# Fitting a minibinder to a Cetobacterium nucleotidyltransferase family protein

How does a small protein cover a greasy patch that has charges along its edge? Burying hydrophobic side chains is favorable, but pulling water away from a charged group costs energy unless a partner takes its place. Our target, a nucleotidyltransferase family protein from Cetobacterium, poses this problem to an 80-residue helical minibinder.

The target sequence: MLKKDLYSHRSEILEICENEGIKKLMLFGSTAREESSSISDIDFLVEFKTNKSLFKIIALKHKLEDLLQNNVDLLTPDSLSPYFKNDVLKEAEIFYEA

The starting binder: SNEEFARRMIASFLEGVPPEEEELAAHLSAMAEGALAHLLRGRPPEAGRRRHLERAPPELRARIARYFRDFVPTVRRQMQ

The two are predicted to dock like this:
């Protein structure tokens, strides 16, 4: 998905973030770097206000995919290997913050 | 160990399923246990998936397949 197309859905994404108890949502990867194609996956790093089960994390992924009609990879800080964490945080940009 | 880690991930996943989704949880539990058994034997985790889905109520099959598709890669990522 192109970055500009992602941002055209910003208000709907923010509503989902508020309803799902998200503290922070950050965009990273090729979409954030503006190196994506229309079919590229969307990479988000998500921080929740309270711990969420794996079931609820996958449900959120599906809700975003249905909205955006594109594959969405949701990562939490705990799912990042320390090896990649610095690279992700270096390029990540805040999309939503409660 | 890989078996201990995978079983904790299945338990954590199932604990998060809402009570009103109990039937969905039962089907996901059966498919996750089957996938784990195949992974531990070095077999493809997709084996038998069609059979499990055909036993599920038709209205749940798409949801079950979608959750299972995303569950296995998520568990593998956590096993790194």
């Amino acid at each position: 998905m192109l970055k500009k197309d992602l941002y055209s859905h910003r208000s709907e994404i923010l509503e989902i973030c508020e309803n799902e108890g998200i503290k922070k949502l950050m965009l990273f990867g090729s979409t954030a770097r503006e190196e994506s194609s229309s079919i590229s996956d969307i990479d988000f790093l998500v921080e929740f206000k309270t711990n969420k089960s794996l079931f609820k994390i996958i449900a959120l992924k599906h809700k975003l995919e249905d909205l955006l009609q594109n594959n969405v990879d949701l990562l939490t800080p705990d799912s990042l290997s320390p090896y990649f964490k610095n690279d992700v945080l270096k390029e990540a940009e805040i999309f939503y913050e409660a | 160990s890989n078996e201990e880690f995978a079983r904790r991930m299945i338990a954590s996943f199932l604990e998060g399923v809402p009570p009103e989704e109990e039937e969905l949880a039962a089907h996901l539990s059966a498919m996750a246990e089957g996938a784990l058994a195949h992974l531990l034997r070095g077999r493809p985790p997709e084996a038998g998936r069609r059979r499990h889905l055909e036993r599920a109520p038709p209205e749940l099959r798409a949801r079950i397949a979608r959750y299972f598709r995303d569950f296995v890669p998520t568990v593998r990522r956590q096993m790194q």

Every verdict on binding here is a prediction drawn from a modeled interface, so neither structures nor outcomes are measured.

The site centers on a target helix that runs from hydrophobic L54, F55, I58 and A59 to polar K61, H62, E65 and D66. The binder meets it mainly with helix 1, the following loop and helix 4. Each trial mutates the best design so far, called the parent, and is judged against it.

## Trial 1: P18M and Y67D

The binder's loop residue P18 rests on target F55, while Y67 in helix 4 lies across target F55, I58, A59 and H62. Is the binder weaker or stronger with P18M and Y67D?

Weaker, by prediction, and the parent stays. The variant has no reliable docked structure. Aspartate probably suits this largely greasy surface poorly, being short and charged, but the loop mutation may share the blame.

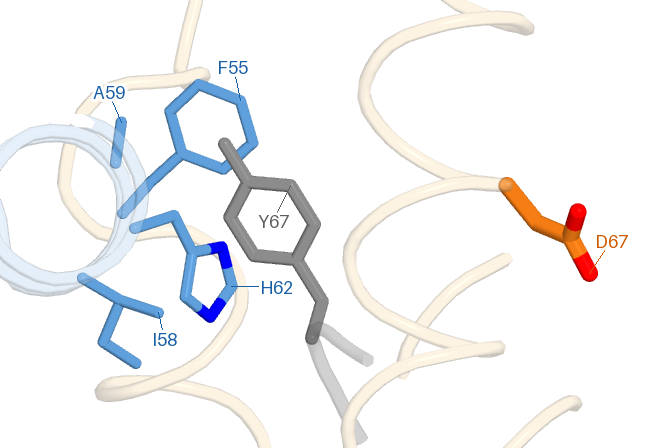
Y67D is laid onto the parent's pose beside target F55, I58, A59 and H62, with the old side chain gray, the new one orange and target residues blue. The close-ups each come from a single predicted structure, whose polar contacts are dashed; a bond that most other predictions lack is treated as absent in the text.

## Trial 2: D70E and R77Y

In binder helix 4, D70 forms a salt bridge with target K61 and a hydrogen bond with H62, close to the like charge of E65. Binder R77 leans on target L75. Can you tell how binding shifts, if at all, with D70E and R77Y?

Predicted binding shifts downward, and neither mutation is kept. The new contacts are uncertain. A longer acid might overshoot its partners, or a rigid tyrosine might fit less easily than arginine.

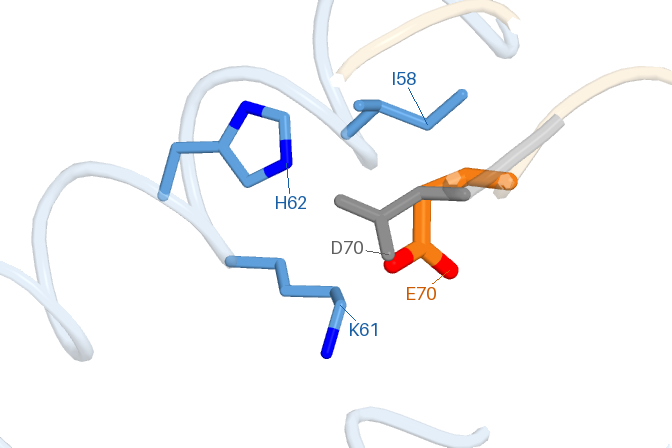
D70E is shown with target I58, K61 and H62.

## Trial 3: V17L and E20D

Both positions lie in the binder's loop, where V17 touches target F55 and E20 has no lasting partner on the target. What happens to affinity when V17L and E20D are introduced?

Predicted affinity rises sharply, and this design becomes the parent. L17 still meets F55, and D20 stays free of the target. Elsewhere, binder S12 and Y67 gain hydrogen bonds to the backbones of target L54 and F55, respectively, and binder Q78 gains one to target S79. Binder T74 leaves target L54. Leucine's longer reach may seat the binder better, although the trial cannot separate that from an effect of D20 on the loop.

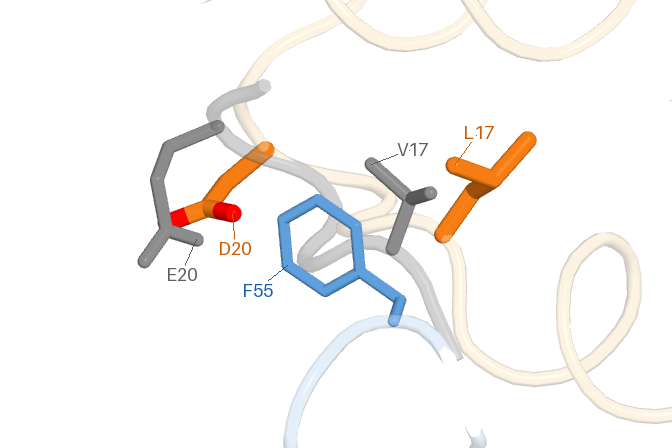
V17L and E20D are shown with target F55.

## Trial 4: R69E

R69, in binder helix 4, only grazes target E65. Does reversing its charge with R69E make binding weaker or stronger?

Much weaker, the prediction says, so R69 stays. E69 finds no steady partner. The hydrogen bonds from binder Y67 to target F55 and from binder Q78 to target S79 disappear, though binder D70 gains a salt bridge to target K61. Repulsion from the target's acidic E65 and D66 is a plausible cause, since charges act without touching.

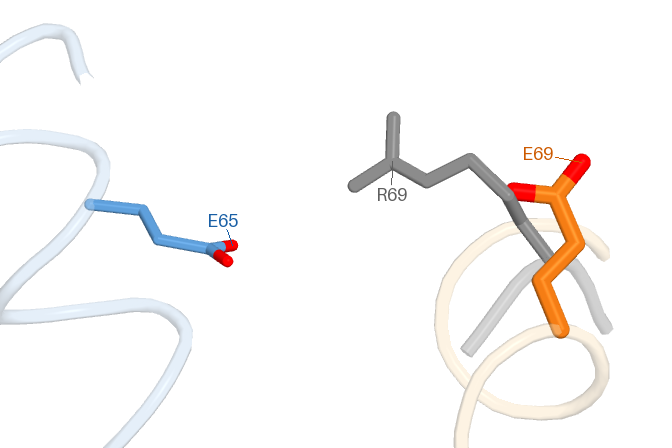
R69E is shown with target E65.

## Trial 5: R49L

R49 sits in binder helix 3 and makes no regular contact with the target. How does binding shift, if at all, with R49L?

It shifts far downward in the model, and the mutation is dropped. L49 is also out of contact, yet the interface rearranges: binder T74 moves from target I58 to L54, and binder R77 loses a salt bridge to target D73. Local contacts do not explain this result, which may reflect a change in the binder's own fold or charge.

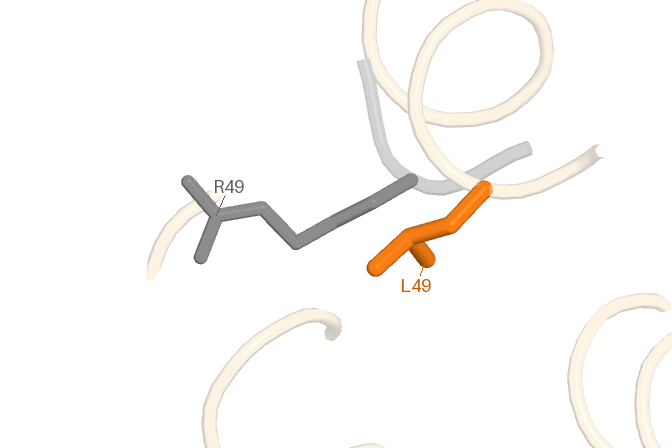
R49L is shown with no target residue close enough to draw.

## Trial 6: R66W

From helix 4, binder R66 lies against target H62 and forms salt bridges with target E65 and D66. What does R66W do to affinity?

Computed affinity falls steeply, so arginine is retained. The variant cannot be placed with confidence. Tryptophan could in principle stack on a histidine, but it offers the acids no positive charge, and its bulk may be hard to accommodate.

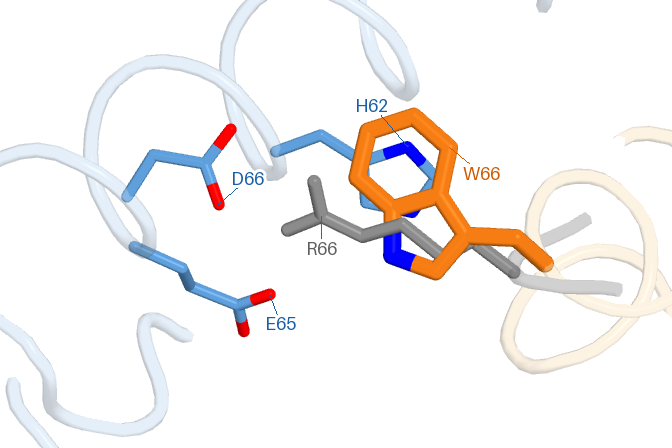
R66W is shown with target H62, E65 and D66.

## Trial 7: L17Y and R77D

Binder L17 covers target F55 from the loop, and R77 in helix 4 touches target L75 while pairing with target D73. Weaker or stronger with L17Y and R77D?

Far weaker, as modeled, and the parent stands. No dependable binding geometry emerges. Aspartate would face a like charge at target D73, and tyrosine may crowd target F55, so either mutation or both could be responsible.

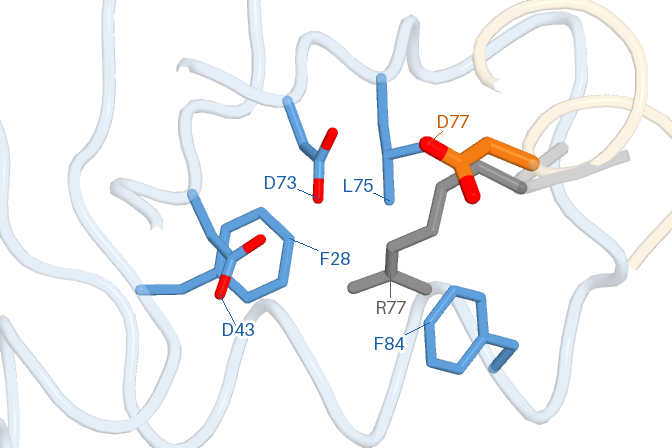
R77D is laid onto the parent's pose near target F28, D43, D73, L75 and F84.

## Trial 8: S12Y

S12, in binder helix 1, hydrogen-bonds to the backbone of target L54. Can you say which way binding shifts, if either, with S12Y?

Predicted binding shifts strongly downward, and serine stays. The modeled complex is too uncertain to read. Both side chains carry a hydroxyl, but tyrosine holds it beyond a large ring, which probably prevents the same close approach to the backbone.

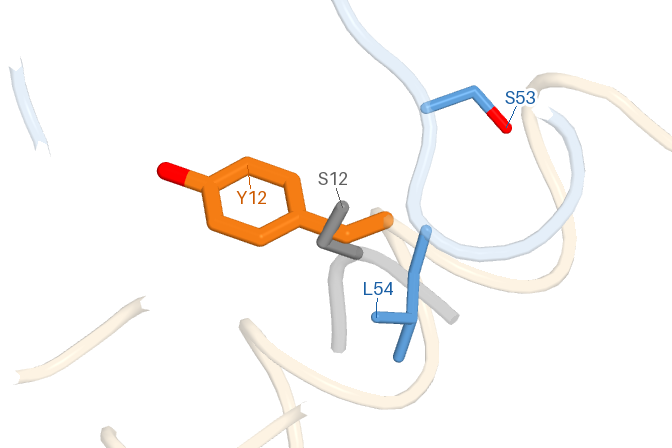
S12Y is shown with target S53 and L54.

## Trial 9: R69K

Binder R69 skims target E65 from helix 4, and lysine would preserve its charge. What happens to affinity with R69K?

Predicted affinity falls, though less than with glutamate, and the parent is unchanged. K69 does not settle against the target, and the same Y67 and Q78 hydrogen bonds are lost from the binder. Charge thus seems to be only part of the story, with arginine's reach or broad guanidinium group perhaps supplying the rest.

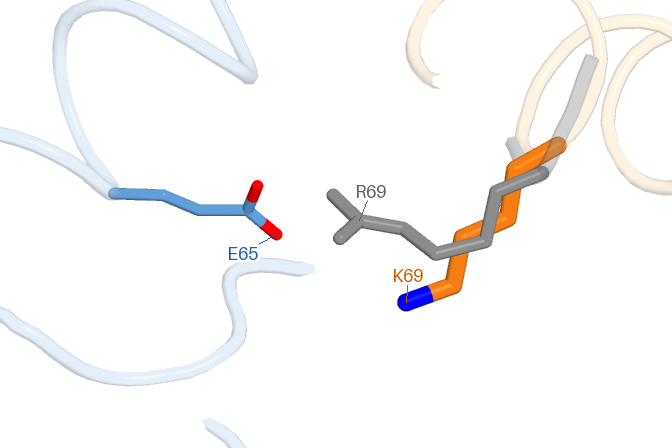
R69K is shown with target E65.

## Trial 10: F13L

F13 in binder helix 1 nestles among target L54, F55 and I58. Is the binder weaker or stronger with F13L?

Much weaker in the calculation, so F13 remains. The variant finds no convincing way to dock. Leucine is hydrophobic too, which suggests that this spot needs the size and flat face of the ring.

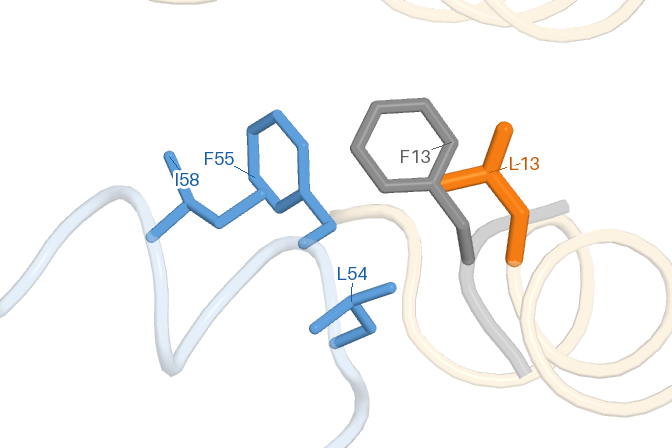
F13L is laid onto the parent's pose against target L54, F55 and I58.

## Trial 11: F13A and R77D

Binder F13 meets that same hydrophobic cluster, while binder R77 reaches target D73 and L75. How, if at all, does binding shift with F13A and R77D?

The predicted shift is steeply downward, and both are discarded. The binder's placement is again unresolved. Alanine would leave a hollow where the ring sits, consistent with F13L, but the accompanying charge reversal prevents us from assigning the loss to it alone.

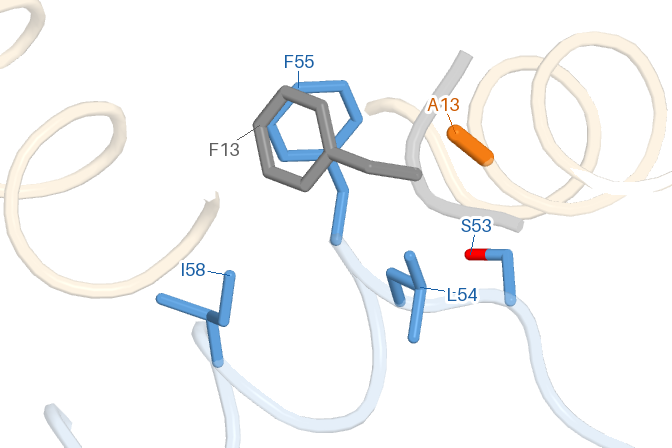
F13A is shown with target S53, L54, F55 and I58.

## Trial 12: G16A

G16, at the end of binder helix 1, brushes target S53 and F55. What happens to affinity when G16A adds a methyl group?

Modeled affinity falls a long way, and glycine is kept. There is no trustworthy structure to inspect. Alanine usually favors helices, but here it may lack room, or the turn into the loop may need glycine's backbone freedom.

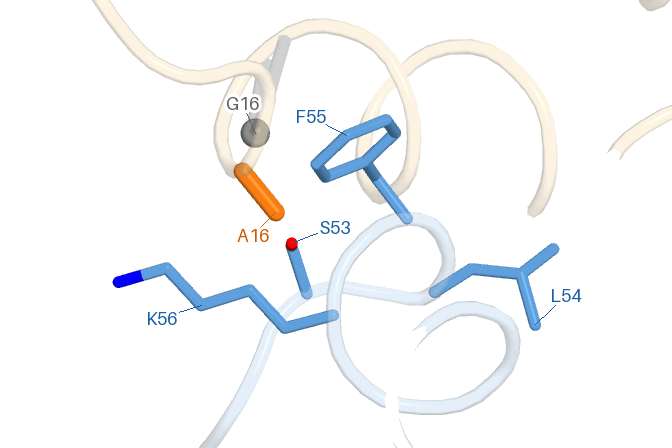
G16A is laid onto the parent's pose beside target S53, L54, F55 and K56.

## Trial 13: T74I and Q78F

In binder helix 4, T74 touches target I58, and Q78 rests against target S79 and hydrogen-bonds to it. Weaker or stronger with T74I and Q78F?

Weaker, according to the prediction, so neither carries forward. I74 contacts target I58 and K61, while F78 still touches S79 but cannot keep the hydrogen bond. Binder Y67 also loses its bond to the target backbone. The added hydrophobic surface may not repay the lost polar pairing, though the mutations are not tested separately.

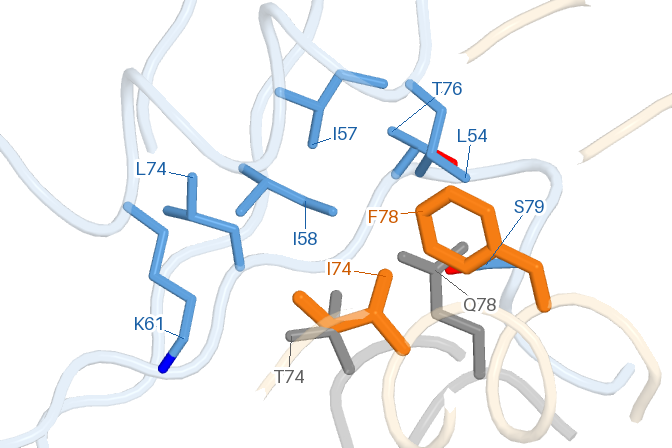
T74I and Q78F are shown with target residues including L54, I58, K61 and S79.

## Trial 14: P73S

P73 lies within binder helix 4, with no persistent target contact. Can you tell how binding shifts, if at all, with P73S?

Predicted binding shifts upward, making this the new parent. S73 does not engage the target either, but binder M9, Y67 and D70 gain contacts with target L54, A59 and I58, respectively. Proline distorts helices, so replacing it may let helix 4 settle differently.

Binder T74 and R77 give up their contacts with target I58 and L75. The bond from binder Y67 to the target backbone also goes, so its loss alone is unlikely to explain the earlier setbacks.

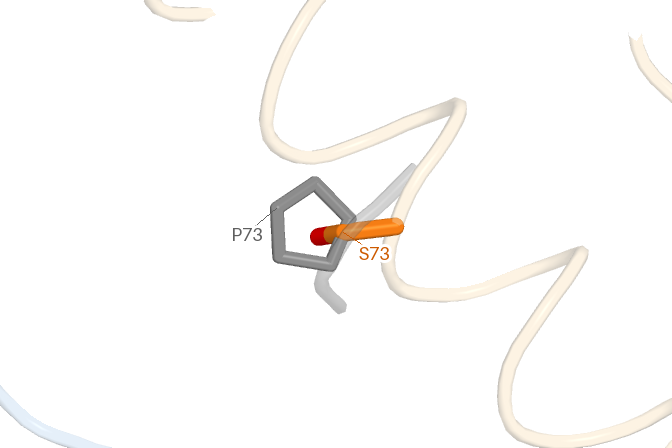
P73S is shown with no target residue close enough to draw.

## Trial 15: A47E

A47, in binder helix 3, has no stable contact with the target. What becomes of affinity with A47E?

Computed affinity holds about steady, and the parent is retained. E47 likewise stays off the target, probably leaving its charge in water.

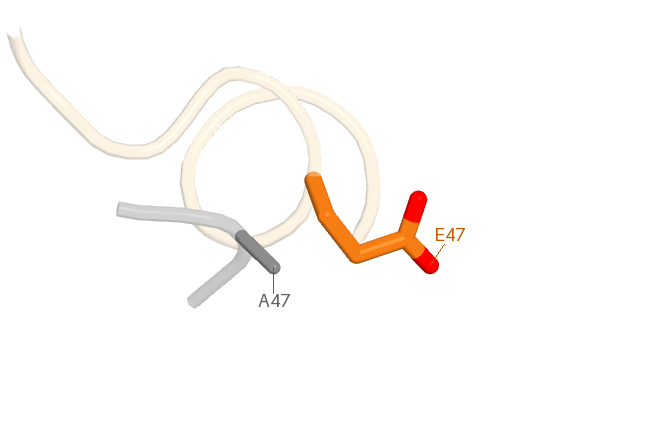
A47E is shown with no target residue close enough to draw.

## Trial 16: P18T

The ring of P18, in the binder's loop, sits against target F55. Is binding weaker or stronger with P18T?

Far weaker, by prediction, so proline stays. T18 loses the F55 contact and makes only a glancing approach to target K56. Proline probably supplies both a nonpolar surface and a stiff loop, which threonine cannot match.

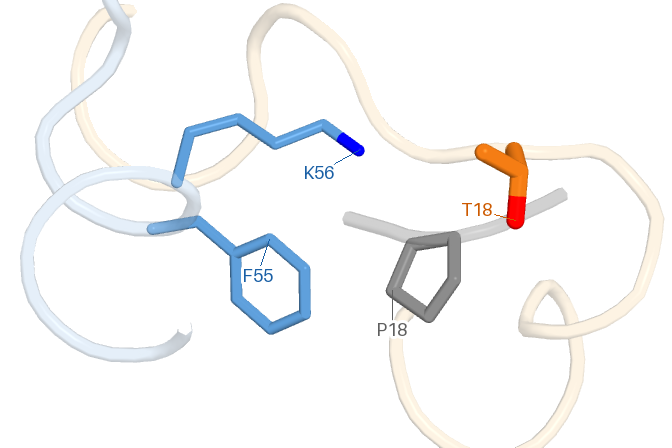
P18T is shown with target F55 and K56.

## What this target wants from a binder

The best design carries V17L, E20D and P73S. It is predicted to bind far better than the starting binder, and its interface is modeled with confidence.

Its sequence: SNEEFARRMIASFLEGLPPDEEELAAHLSAMAEGALAHLLRGRPPEAGRRRHLERAPPELRARIARYFRDFVSTVRRQMQ

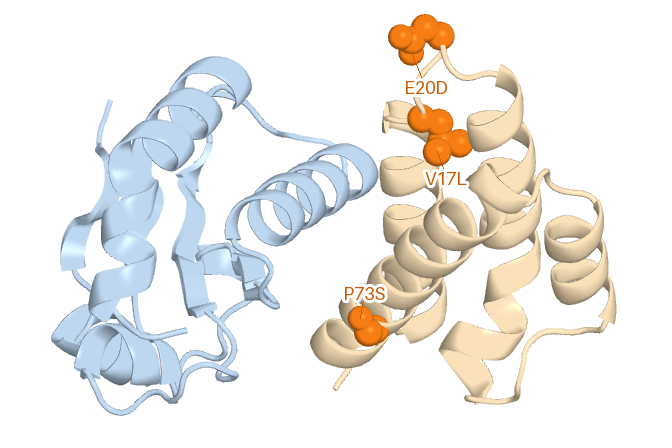
The whole final complex shows the target in pale blue and the binder in pale orange, with side chains that differ from the start as orange spheres.

The predictions favor a closely fitted hydrophobic cover for target L54, F55 and I58. The binder's aromatic F13 and Y67 form its center, with M9, L17, P18 and F71 around them. Single mutations support phenylalanine at 13 and proline at 18, whereas the evidence for L17 and Y67 comes from paired changes. Where helix 1 passes close to the target, small residues are preferred: serine at 12 for its bond to the backbone, and glycine at 16.

Along the polar edge, the models favor arginine at binder positions 66 and 69, near target E65 and D66. The best design also keeps D70 against target K61 and H62, and Q78 against target S79. Within helix 4, serine is favored over proline at 73.

The predictions argue against shrinking the central aromatics, adding bulk at the close approaches, or placing acids opposite the target's acids. They also caution against assuming that a position off the interface is free to change: A47E is tolerated, but R49L carries a large predicted cost.